Substitutions in an antibody Fv modelled against a halobacterial zinc finger protein

The starting design was a 221-residue antibody Fv that could not be placed reliably on its target, a small CPxCG-related zinc finger protein from Halobacteria. All structures and binding effects described here were inferred by computation, and none was measured.

Target sequence: MACSACSEPTIAFLIPEEYREYAPVDTPAATLCTRCLTVDPEPDAVLEDPDFSRVSDAVPTSTHAAVPLALALDLASSLATNRAAIEDLLEAVERAGTDPLLAMDRLLADPEIDPQIDLERRRHQLEQFLY

Starting Fv sequence: VH: QVQLTESGPGLVAPSQSLSITCTVSGFSLTDFDVHWVRQPPGKGLEWLVVISLAGSPDYNSALKSRLSISKDNSKSQVFLKMNSLQTDDTAMYYCARGELDDYWGQGTTLTVSS VL: DIELTQSPATLSVTPGDSVSLSCRASQSVRNYLHWYQQKSHESPRLLIKYATTLESGIPSRFSGSGSGTDFTLSINSVETEDFGMYFCQQSLSVPWTFGGGTKLEIK

Co-folded model of the target and the binder:
Amino acid sequence: MACSACSEPTIAFLIPEEYREYAPVDTPAATLCTRCLTVDPEPDAVLEDPDFSRVSDAVPTSTHAAVPLALALDLASSLATNRAAIEDLLEAVERAGTDPLLAMDRLLADPEIDPQIDLERRRHQLEQFLY
Amino acid sequence: QVQLTESGPGLVAPSQSLSITCTVSGFSLTDFDVHWVRQPPGKGLEWLVVISLAGSPDYNSALKSRLSISKDNSKSQVFLKMNSLQTDDTAMYYCARGELDDYWGQGTTLTVSS
Amino acid sequence: DIELTQSPATLSVTPGDSVSLSCRASQSVRNYLHWYQQKSHESPRLLIKYATTLESGIPSRFSGSGSGTDFTLSINSVETEDFGMYFCQQSLSVPWTFGGGTKLEIK
């Protein structure tokens, strides 16, 4: 399935029940864009385990860290509407053993990643608000 | 220095439309969300709308059918339009940046009167 | 929507008195609660951000406390320039919501 924002390839993943409220729509599955990190709803069944390395080596391999990180980055397009959700998701990333700010720094260093928003500025803003 | 400045028509007849502009300086609209808030004379503040850094709006549900918001990042301007004005839309209208520090404009008065 | 209820509606005091203003939220706003002062014909002025953090340039006689649903703005030894309206605002979620305000007036 192609990314809704930039038309690049995506990977599909199941959203664990605990994180479904953070998806753009209430859907059991989503896609993550391999270039711009946009998260889109996936209406079809997801039958395979996701390979987040197809997006970037900066993305954690564990779904316990990768899924909340992907959702938080997508929601970061508006702090005003998503502040509580982003805070909860970044805390979940930390509980799963990943430093979310460090993961963002590694994504910024990846030349294959070209987010729709200015991730460097957003990463700085998240550090000021959340830590 | 961060500054927000509202400009609008001042006086408008009922049933007409409001267009007001927030001009910002000292920061980029690609980095911050901008909100509109109004205050009727002698009353409390009412939140109207936000436009995110990415350009996505989220409206006060009670007013959504009458509001639209847009921005021009290169001109550092945010535009608010409100249709079908009534006398109870008379208020001071503020734009505000609400993410790091408190920066509100000085406000612009709208009076809706025959 | 998260409702903010302020009390009292009016405080009449003499300069030098110490006062406390209350803001209660209908559900937890965590620490995303801010206090503003507004004088006649002026825009709101931020006093306290994130429940307890004093904004730069605000006198130390102002302080904030609380978290979750119950918040307090304290003014130690009120000065004549402190008379005016005080309101709380939550920024945890949109819509932003505001308290009805407390008027601090000279007795």
């Amino acid at each position: 399935m192609a990314c809704s924002a930039c038309s690049e390839p995506t990977i599909a993943f199941l959203i664990p029940e605990e994180y479904r409220e953070y998806a753009p729509v209430d859907t059991p599955a989503a896609t993550l864009c391999t270039r711009c990190l946009t998260v889109d709803p996936e209406p079809d069944a997801v039958l395979e385990d996701p390979d987040f390395s197809r997006v970037s080596d900066a993305v954690p391999t564990s779904t316990h860290a990768a899924v909340p990180l992907a959702l938080a980055l997508d929601l970061a397009s508006s702090l005003a509407t998503n502040r509580a959700a982003i805070e909860d998701l970044l805390e979940a990333v930390e509980r799963a053993g990943t430093d979310p700010l460090l993961a963002m720094d590694r994504l910024l260093a990846d030349p294959e990643i070209d987010p729709q928003i200015d991730l460097e500025r957003r990463r700085h803003q998240l550090e000021q608000f959340l830590y | 220095q961060v500054q927000l400045t509202e400009s609008g028509p001042g006086l408008v007849a009922p049933s007409q439309s409001l267009s007001i502009t927030c001009t910002v300086s000292g920061f980029s609209l690609t980095d911050f969300d901008v909100h509109w808030v109004r205050q009727p004379p002698g009353k409390g503040l009412e939140w109207l709308v936000v436009i995110s850094l990415a350009g996505s709006p989220d409206y006060n549900s009670a007013l959504k059918s009458r509001l639209s918001i847009s921005k021009d990042n290169s001109k550092s301007q945010v535009f608010l339009k409100m249709n079908s004005l009534q006398t109870d839309d008379t208020a001071m209208y503020y734009c505000a940046r609400g993410e790091l520090d408190d920066y509100w404009g000085q406000g612009t008065t709208l009076t809706v009167s025959s | 929507d998260i409702e903010l209820t302020q009390s009292p509606a009016t405080l009449s005091v003499t300069p030098g008195d110490s006062v406390s203003l209350s803001c209660r939220a209908s559900q937890s706003v965590r620490n995303y609660l801010h206090w503003y002062q507004q004088k006649s014909h002026e825009s709101p002025r931020l006093l306290i951000k994130y429940a307890t953090t004093l904004e730069s340039g605000i006198p130390s006689r102002f302080s904030g406390s609380g978290s979750g649903t119950d918040f307090t703005l304290s003014i130690n030894s009120v000065e004549t320039e402190d008379f005016g309206m005080y309101f709380c605002q939550q920024s945890l979620s949109v819509p932003w919501t505001f308290g009805g305000g407390t008027k601090l007036e000279i007795k």

Residues were numbered sequentially along each chain rather than by an antibody convention. Fv residues are marked heavy or light, and each design was compared with the parent sequence, meaning the best design at that point.

1. Heavy Ala54Ile raised the predicted affinity. With isoleucine at this CDR-H2 position, the Fv took up a well-defined pose in which the new side chain rested against target Ser77. Its larger, branched hydrocarbon probably covered surface that the methyl group of alanine could not reach, although the uncertain starting pose prevented a direct comparison. This design became the parent sequence.

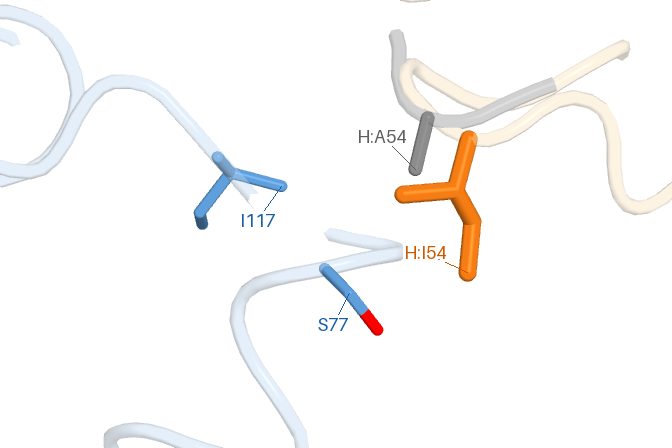
Heavy Ala54Ile beside target Ser77 and Ile117, with the old side chain in gray, the new one in orange and target residues in blue. Dashes in these pictures mark polar contacts in a single prediction; only those that persist from model to model count as bonds in the text.

2. Heavy Phe32Leu was disfavored by the calculation. In the parent sequence, this CDR-H1 phenylalanine lay against target Arg121, whereas the leucine variant had no dependable placement. A flat aromatic ring offers an arginine a broad face to lie on, which leucine may have been unable to reproduce.

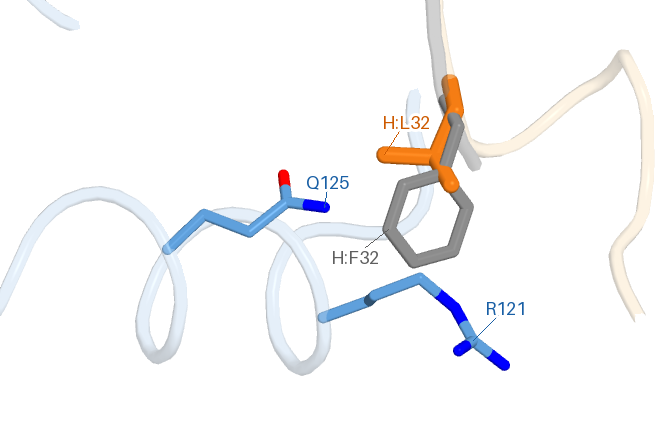
Heavy Phe32Leu with target Arg121 and Gln125.

3. Heavy Phe32Tyr left the predicted affinity about the same. Tyrosine preserved the packing against target Arg121 and added a hydrogen bond to it. The ring therefore seemed to be the useful feature, while the extra bond may only have repaid the cost of taking polar groups out of water. Phenylalanine was retained.

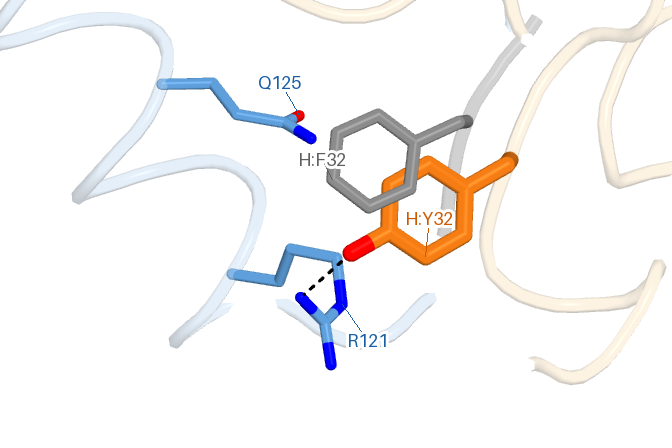
Heavy Phe32Tyr with target Arg121 and Gln125.

4. With heavy Ser52Tyr, the modelled interface deteriorated sharply. The small CDR-H2 serine had fitted against Ser78, in a target loop, and after the substitution the orientation of the Fv became uncertain. A likely explanation was that the two proteins approached too closely here to admit an aromatic ring.

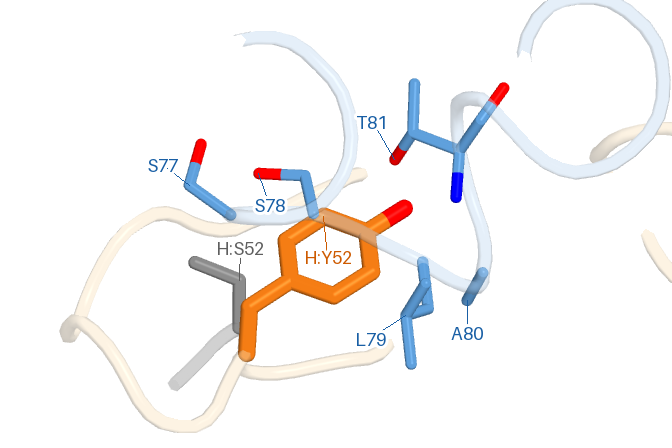
Heavy Ser52Tyr laid onto the parent pose, with target Ser77, Ser78, Leu79, Ala80 and Thr81.

5. Predicted affinity fell with heavy Phe32Ile. The ring that had met target Arg121 was removed, and no reliable complex emerged. Leucine and isoleucine had now both been disfavored where tyrosine was tolerated, suggesting that this position needed an aromatic shape and that hydrophobicity alone was insufficient.

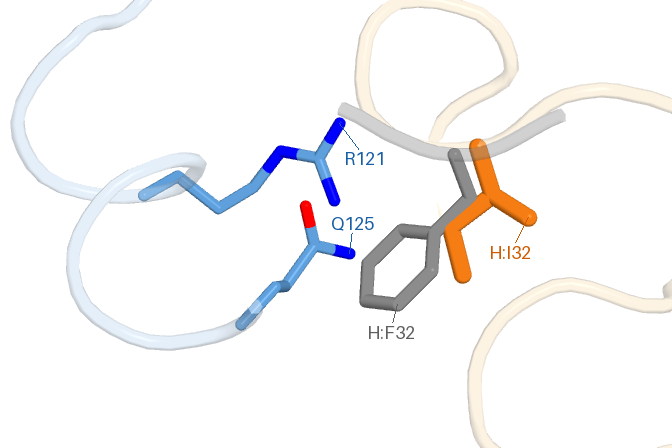
Heavy Phe32Ile with target Arg121 and Gln125.

6. Heavy Ser56Tyr was predicted to destabilize the complex severely. This CDR-H2 serine had only grazed target Ser78, yet the tyrosine variant lacked a settled pose. The loss of so faint a contact could hardly explain the result. More plausibly, the added bulk crowded the same target loop approached by heavy Ser52, or disturbed the shape of CDR-H2.

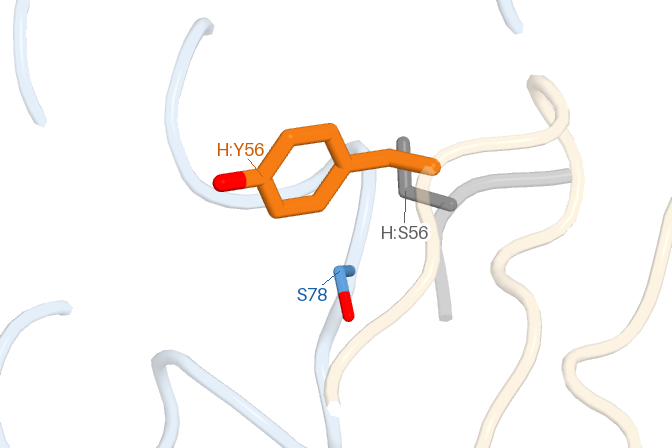
Heavy Ser56Tyr beside target Ser78.

7. Heavy Asp31Gln made no appreciable difference to predicted affinity. The CDR-H1 aspartate had leaned on target Arg121 while lying near the like charge of target Asp118. Neutral glutamine removed that pairing, kept the packing and formed a backbone hydrogen bond to the same arginine. Elsewhere, heavy Val50 gained contact with target Thr81, while heavy Glu99 lost contact with target Leu79. The gains and losses apparently balanced, and the substitution was not carried forward.

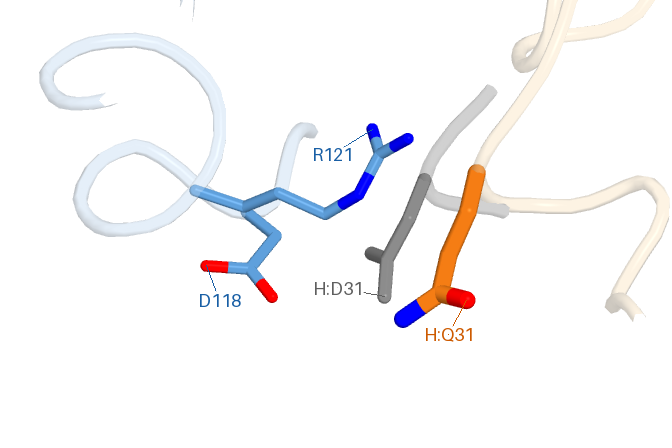
Heavy Asp31Gln with target Asp118 and Arg121.

8. Heavy Ile54Arg was neither favored nor disfavored by the calculation. Like isoleucine, arginine lay against target Ser77, but it also hydrogen-bonded to that residue, reached target Ile117 and formed a salt bridge with target Asp74. In addition, heavy Asp33 gained a hydrogen bond to the backbone of target Leu79, and heavy Leu53 packed against target Arg122. The cost of desolvating and ordering a long, charged side chain may have cancelled these additions. Isoleucine stayed in the parent sequence.

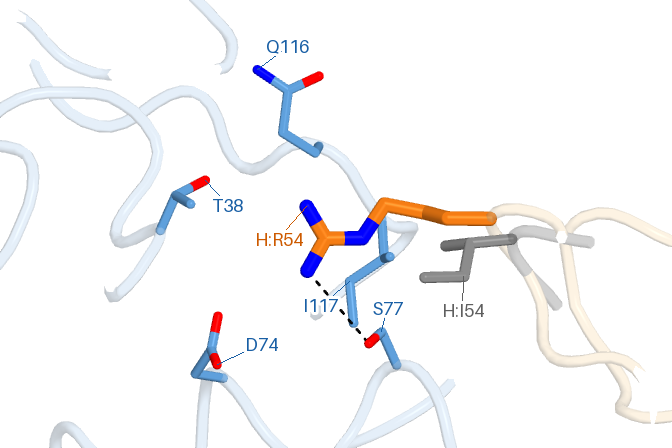
Heavy Ile54Arg with target Thr38, Asp74, Ser77, Gln116 and Ile117.

9. Predicted affinity was far lower with heavy Leu100Arg. The CDR-H3 leucine had nestled against target Gln128 and Phe129, and the arginine variant could not be positioned with confidence. The substitution probably brought a charge into a site better suited to nonpolar packing, on a face of the target that already carried several arginines.

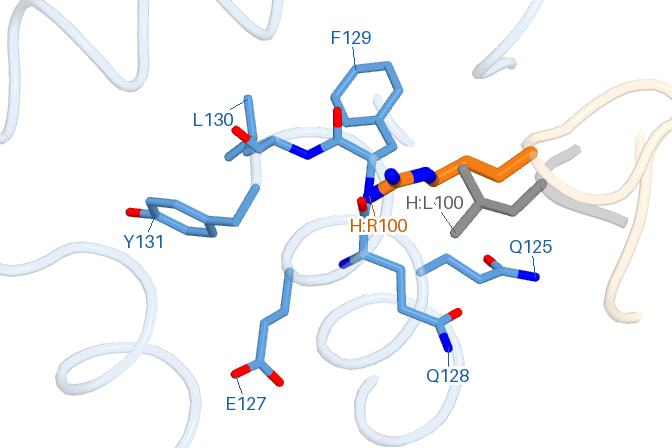
Heavy Leu100Arg laid onto the parent pose, with target residues including Gln125, Gln128 and Phe129.

10. With light Ser91Trp, predicted affinity was essentially unchanged. The backbone at this CDR-L3 position hydrogen-bonded to target Arg83 both before and after, and tryptophan added packing against that arginine. A main-chain bond can survive very different side chains, which may explain the tolerance, but the extra packing brought no evident benefit. Serine was kept.

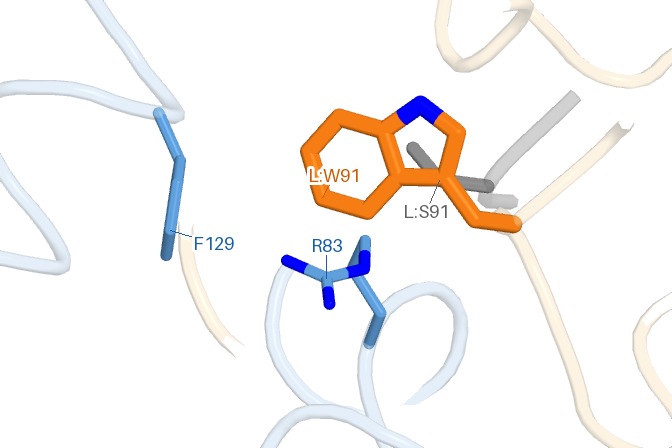
Light Ser91Trp with target Arg83 and Phe129.

11. Heavy Leu53Asn was strongly disfavored by the calculation. In the parent sequence, this CDR-H2 leucine made only glancing contact with target Ala76, Ser77 and Arg122, and with asparagine the pose became ill-defined. Those contacts did not account for the size of the effect. Leucine may have shielded part of the interface from water or supported its own loop in a way that a polar amide could not.

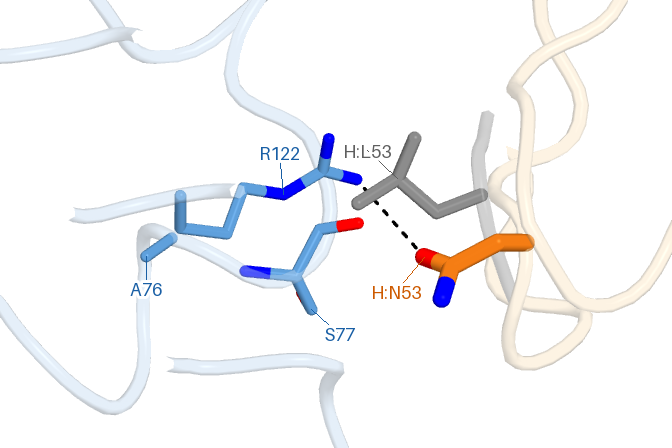
Heavy Leu53Asn with target Ala76, Ser77 and Arg122.

12. With heavy Leu100Phe, the modelled interface improved. Leucine had contacted target Gln128 and Phe129. Phenylalanine gave up the former, kept the latter and reached target Leu79 and Gln125, thereby spanning two helical segments. Together with the arginine result, this suggested that the site rewarded a large nonpolar side chain and that a ring filled it more completely. The substitution was carried into the parent sequence.

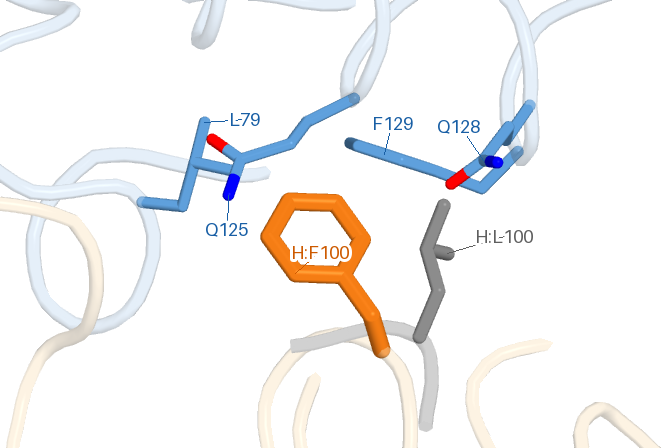
Heavy Leu100Phe with target Leu79, Gln125, Gln128 and Phe129.

13. Light Arg30His caused a steep fall in predicted affinity. The CDR-L1 arginine had lain across target Ala84 and formed salt bridges with target Glu87 and Asp88, whereas no trustworthy arrangement was found with histidine. Being shorter and mostly uncharged at neutral pH, histidine was presumably unable to pair with this acidic patch on the helix.

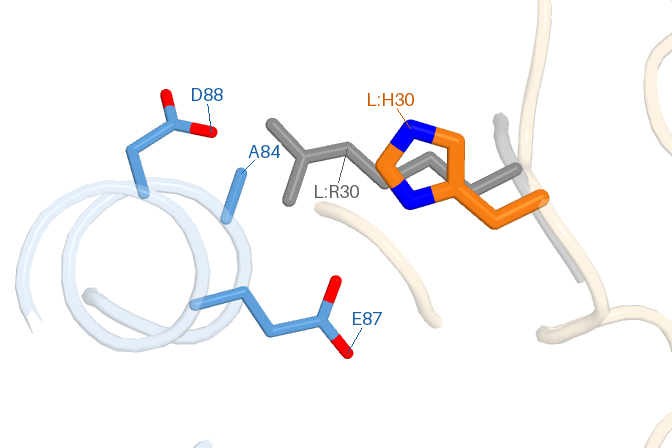
Light Arg30His with target Ala84, Glu87 and Asp88.

14. Heavy Asp33Glu was predicted to stabilize the complex greatly. The CDR-H1 aspartate had contacted target Ser78 and Ala80, with hydrogen bonds to that serine and to the backbone of target Leu79 and Ala80. Glutamate lost the hydrogen bond to the serine but kept the rest, adding packing against target Leu79 and a salt bridge with target Arg122. Heavy Phe100 also came to rest against that arginine. The extra methylene apparently let the carboxylate reach a positive charge without releasing the target backbone. This design became the parent sequence.

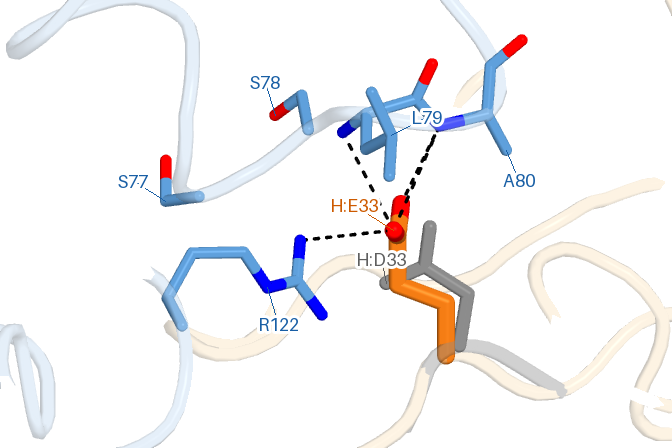
Heavy Asp33Glu with target Ser77, Ser78, Leu79, Ala80 and Arg122.

15. Light Tyr32Arg lowered the predicted affinity. The CDR-L1 tyrosine had packed against target Arg83 and Glu87 and hydrogen-bonded to the glutamate. The new arginine formed a salt bridge with target Glu87 but no longer packed against it, and its contact with target Arg83 brought like charges together. Repulsion and the loss of the ring probably outweighed the new ion pair, and tyrosine was retained.

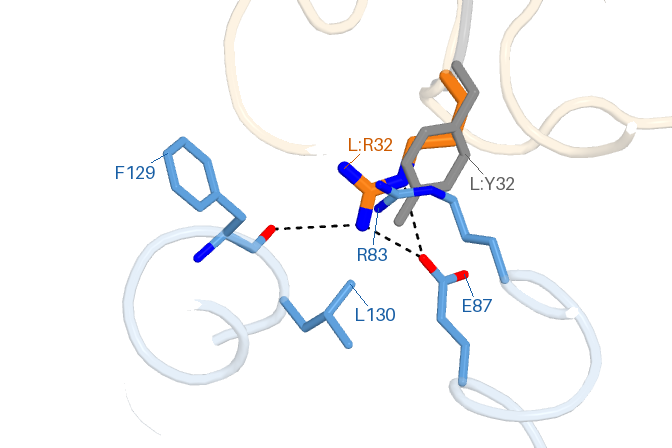
Light Tyr32Arg with target Arg83, Glu87, Phe129 and Leu130.

The best design overall was design 14, which carried heavy Asp33Glu/Ala54Ile/Leu100Phe and an unaltered light chain. Its predicted affinity was far higher than that of the starting design, and its interface was modelled with confidence.

Final Fv sequence: VH: QVQLTESGPGLVAPSQSLSITCTVSGFSLTDFEVHWVRQPPGKGLEWLVVISLIGSPDYNSALKSRLSISKDNSKSQVFLKMNSLQTDDTAMYYCARGEFDDYWGQGTTLTVSS VL: DIELTQSPATLSVTPGDSVSLSCRASQSVRNYLHWYQQKSHESPRLLIKYATTLESGIPSRFSGSGSGTDFTLSINSVETEDFGMYFCQQSLSVPWTFGGGTKLEIK

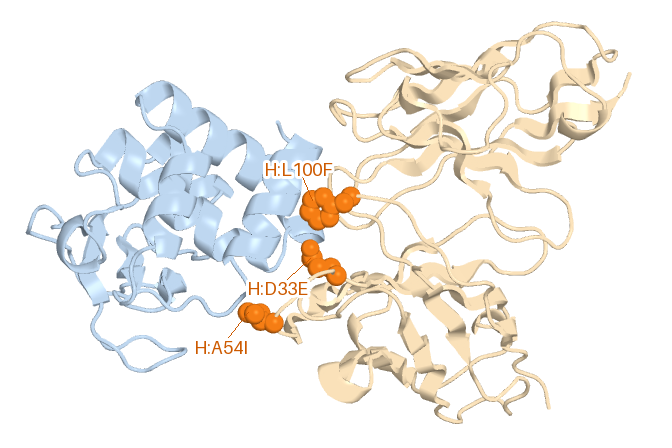
The whole final complex, with the target in pale blue, the Fv in pale orange and the side chains of heavy Glu33, Ile54 and Phe100 as orange spheres.

Taken together, the predictions favored a binder centred on the target segment from Ser77 to Thr81 and the neighbouring helix bearing Arg122, Gln125 and Phe129. Glutamate was preferred at heavy position 33, where it linked the target backbone to target Arg122, and phenylalanine at heavy position 100, where it bridged target Leu79 and Phe129. In CDR-H2, the preferred pattern was small residues at heavy positions 52 and 56, nonpolar leucine at 53, and something larger than alanine at 54, where isoleucine and arginine served about equally. Heavy position 32 called for an aromatic ring when tested, although it was not among the final contacts. On the light chain, the calculation favored a long, positive side chain at position 30, facing target Glu87 and Asp88, and neutral tyrosine at position 32, against the opposite charges of target Arg83 and Glu87.

The predictions argued against bulky rings near target Ser78, aliphatic residues at heavy position 32, a polar amide at heavy position 53, arginine at heavy position 100 or light position 32, and loss of the charge at light position 30. Additional contacts did not by themselves ensure higher predicted affinity, as heavy Gln31, Tyr32 and Arg54 and light Trp91 each showed. The substitutions that were favored all kept the nonpolar or acidic character of their position while extending its reach.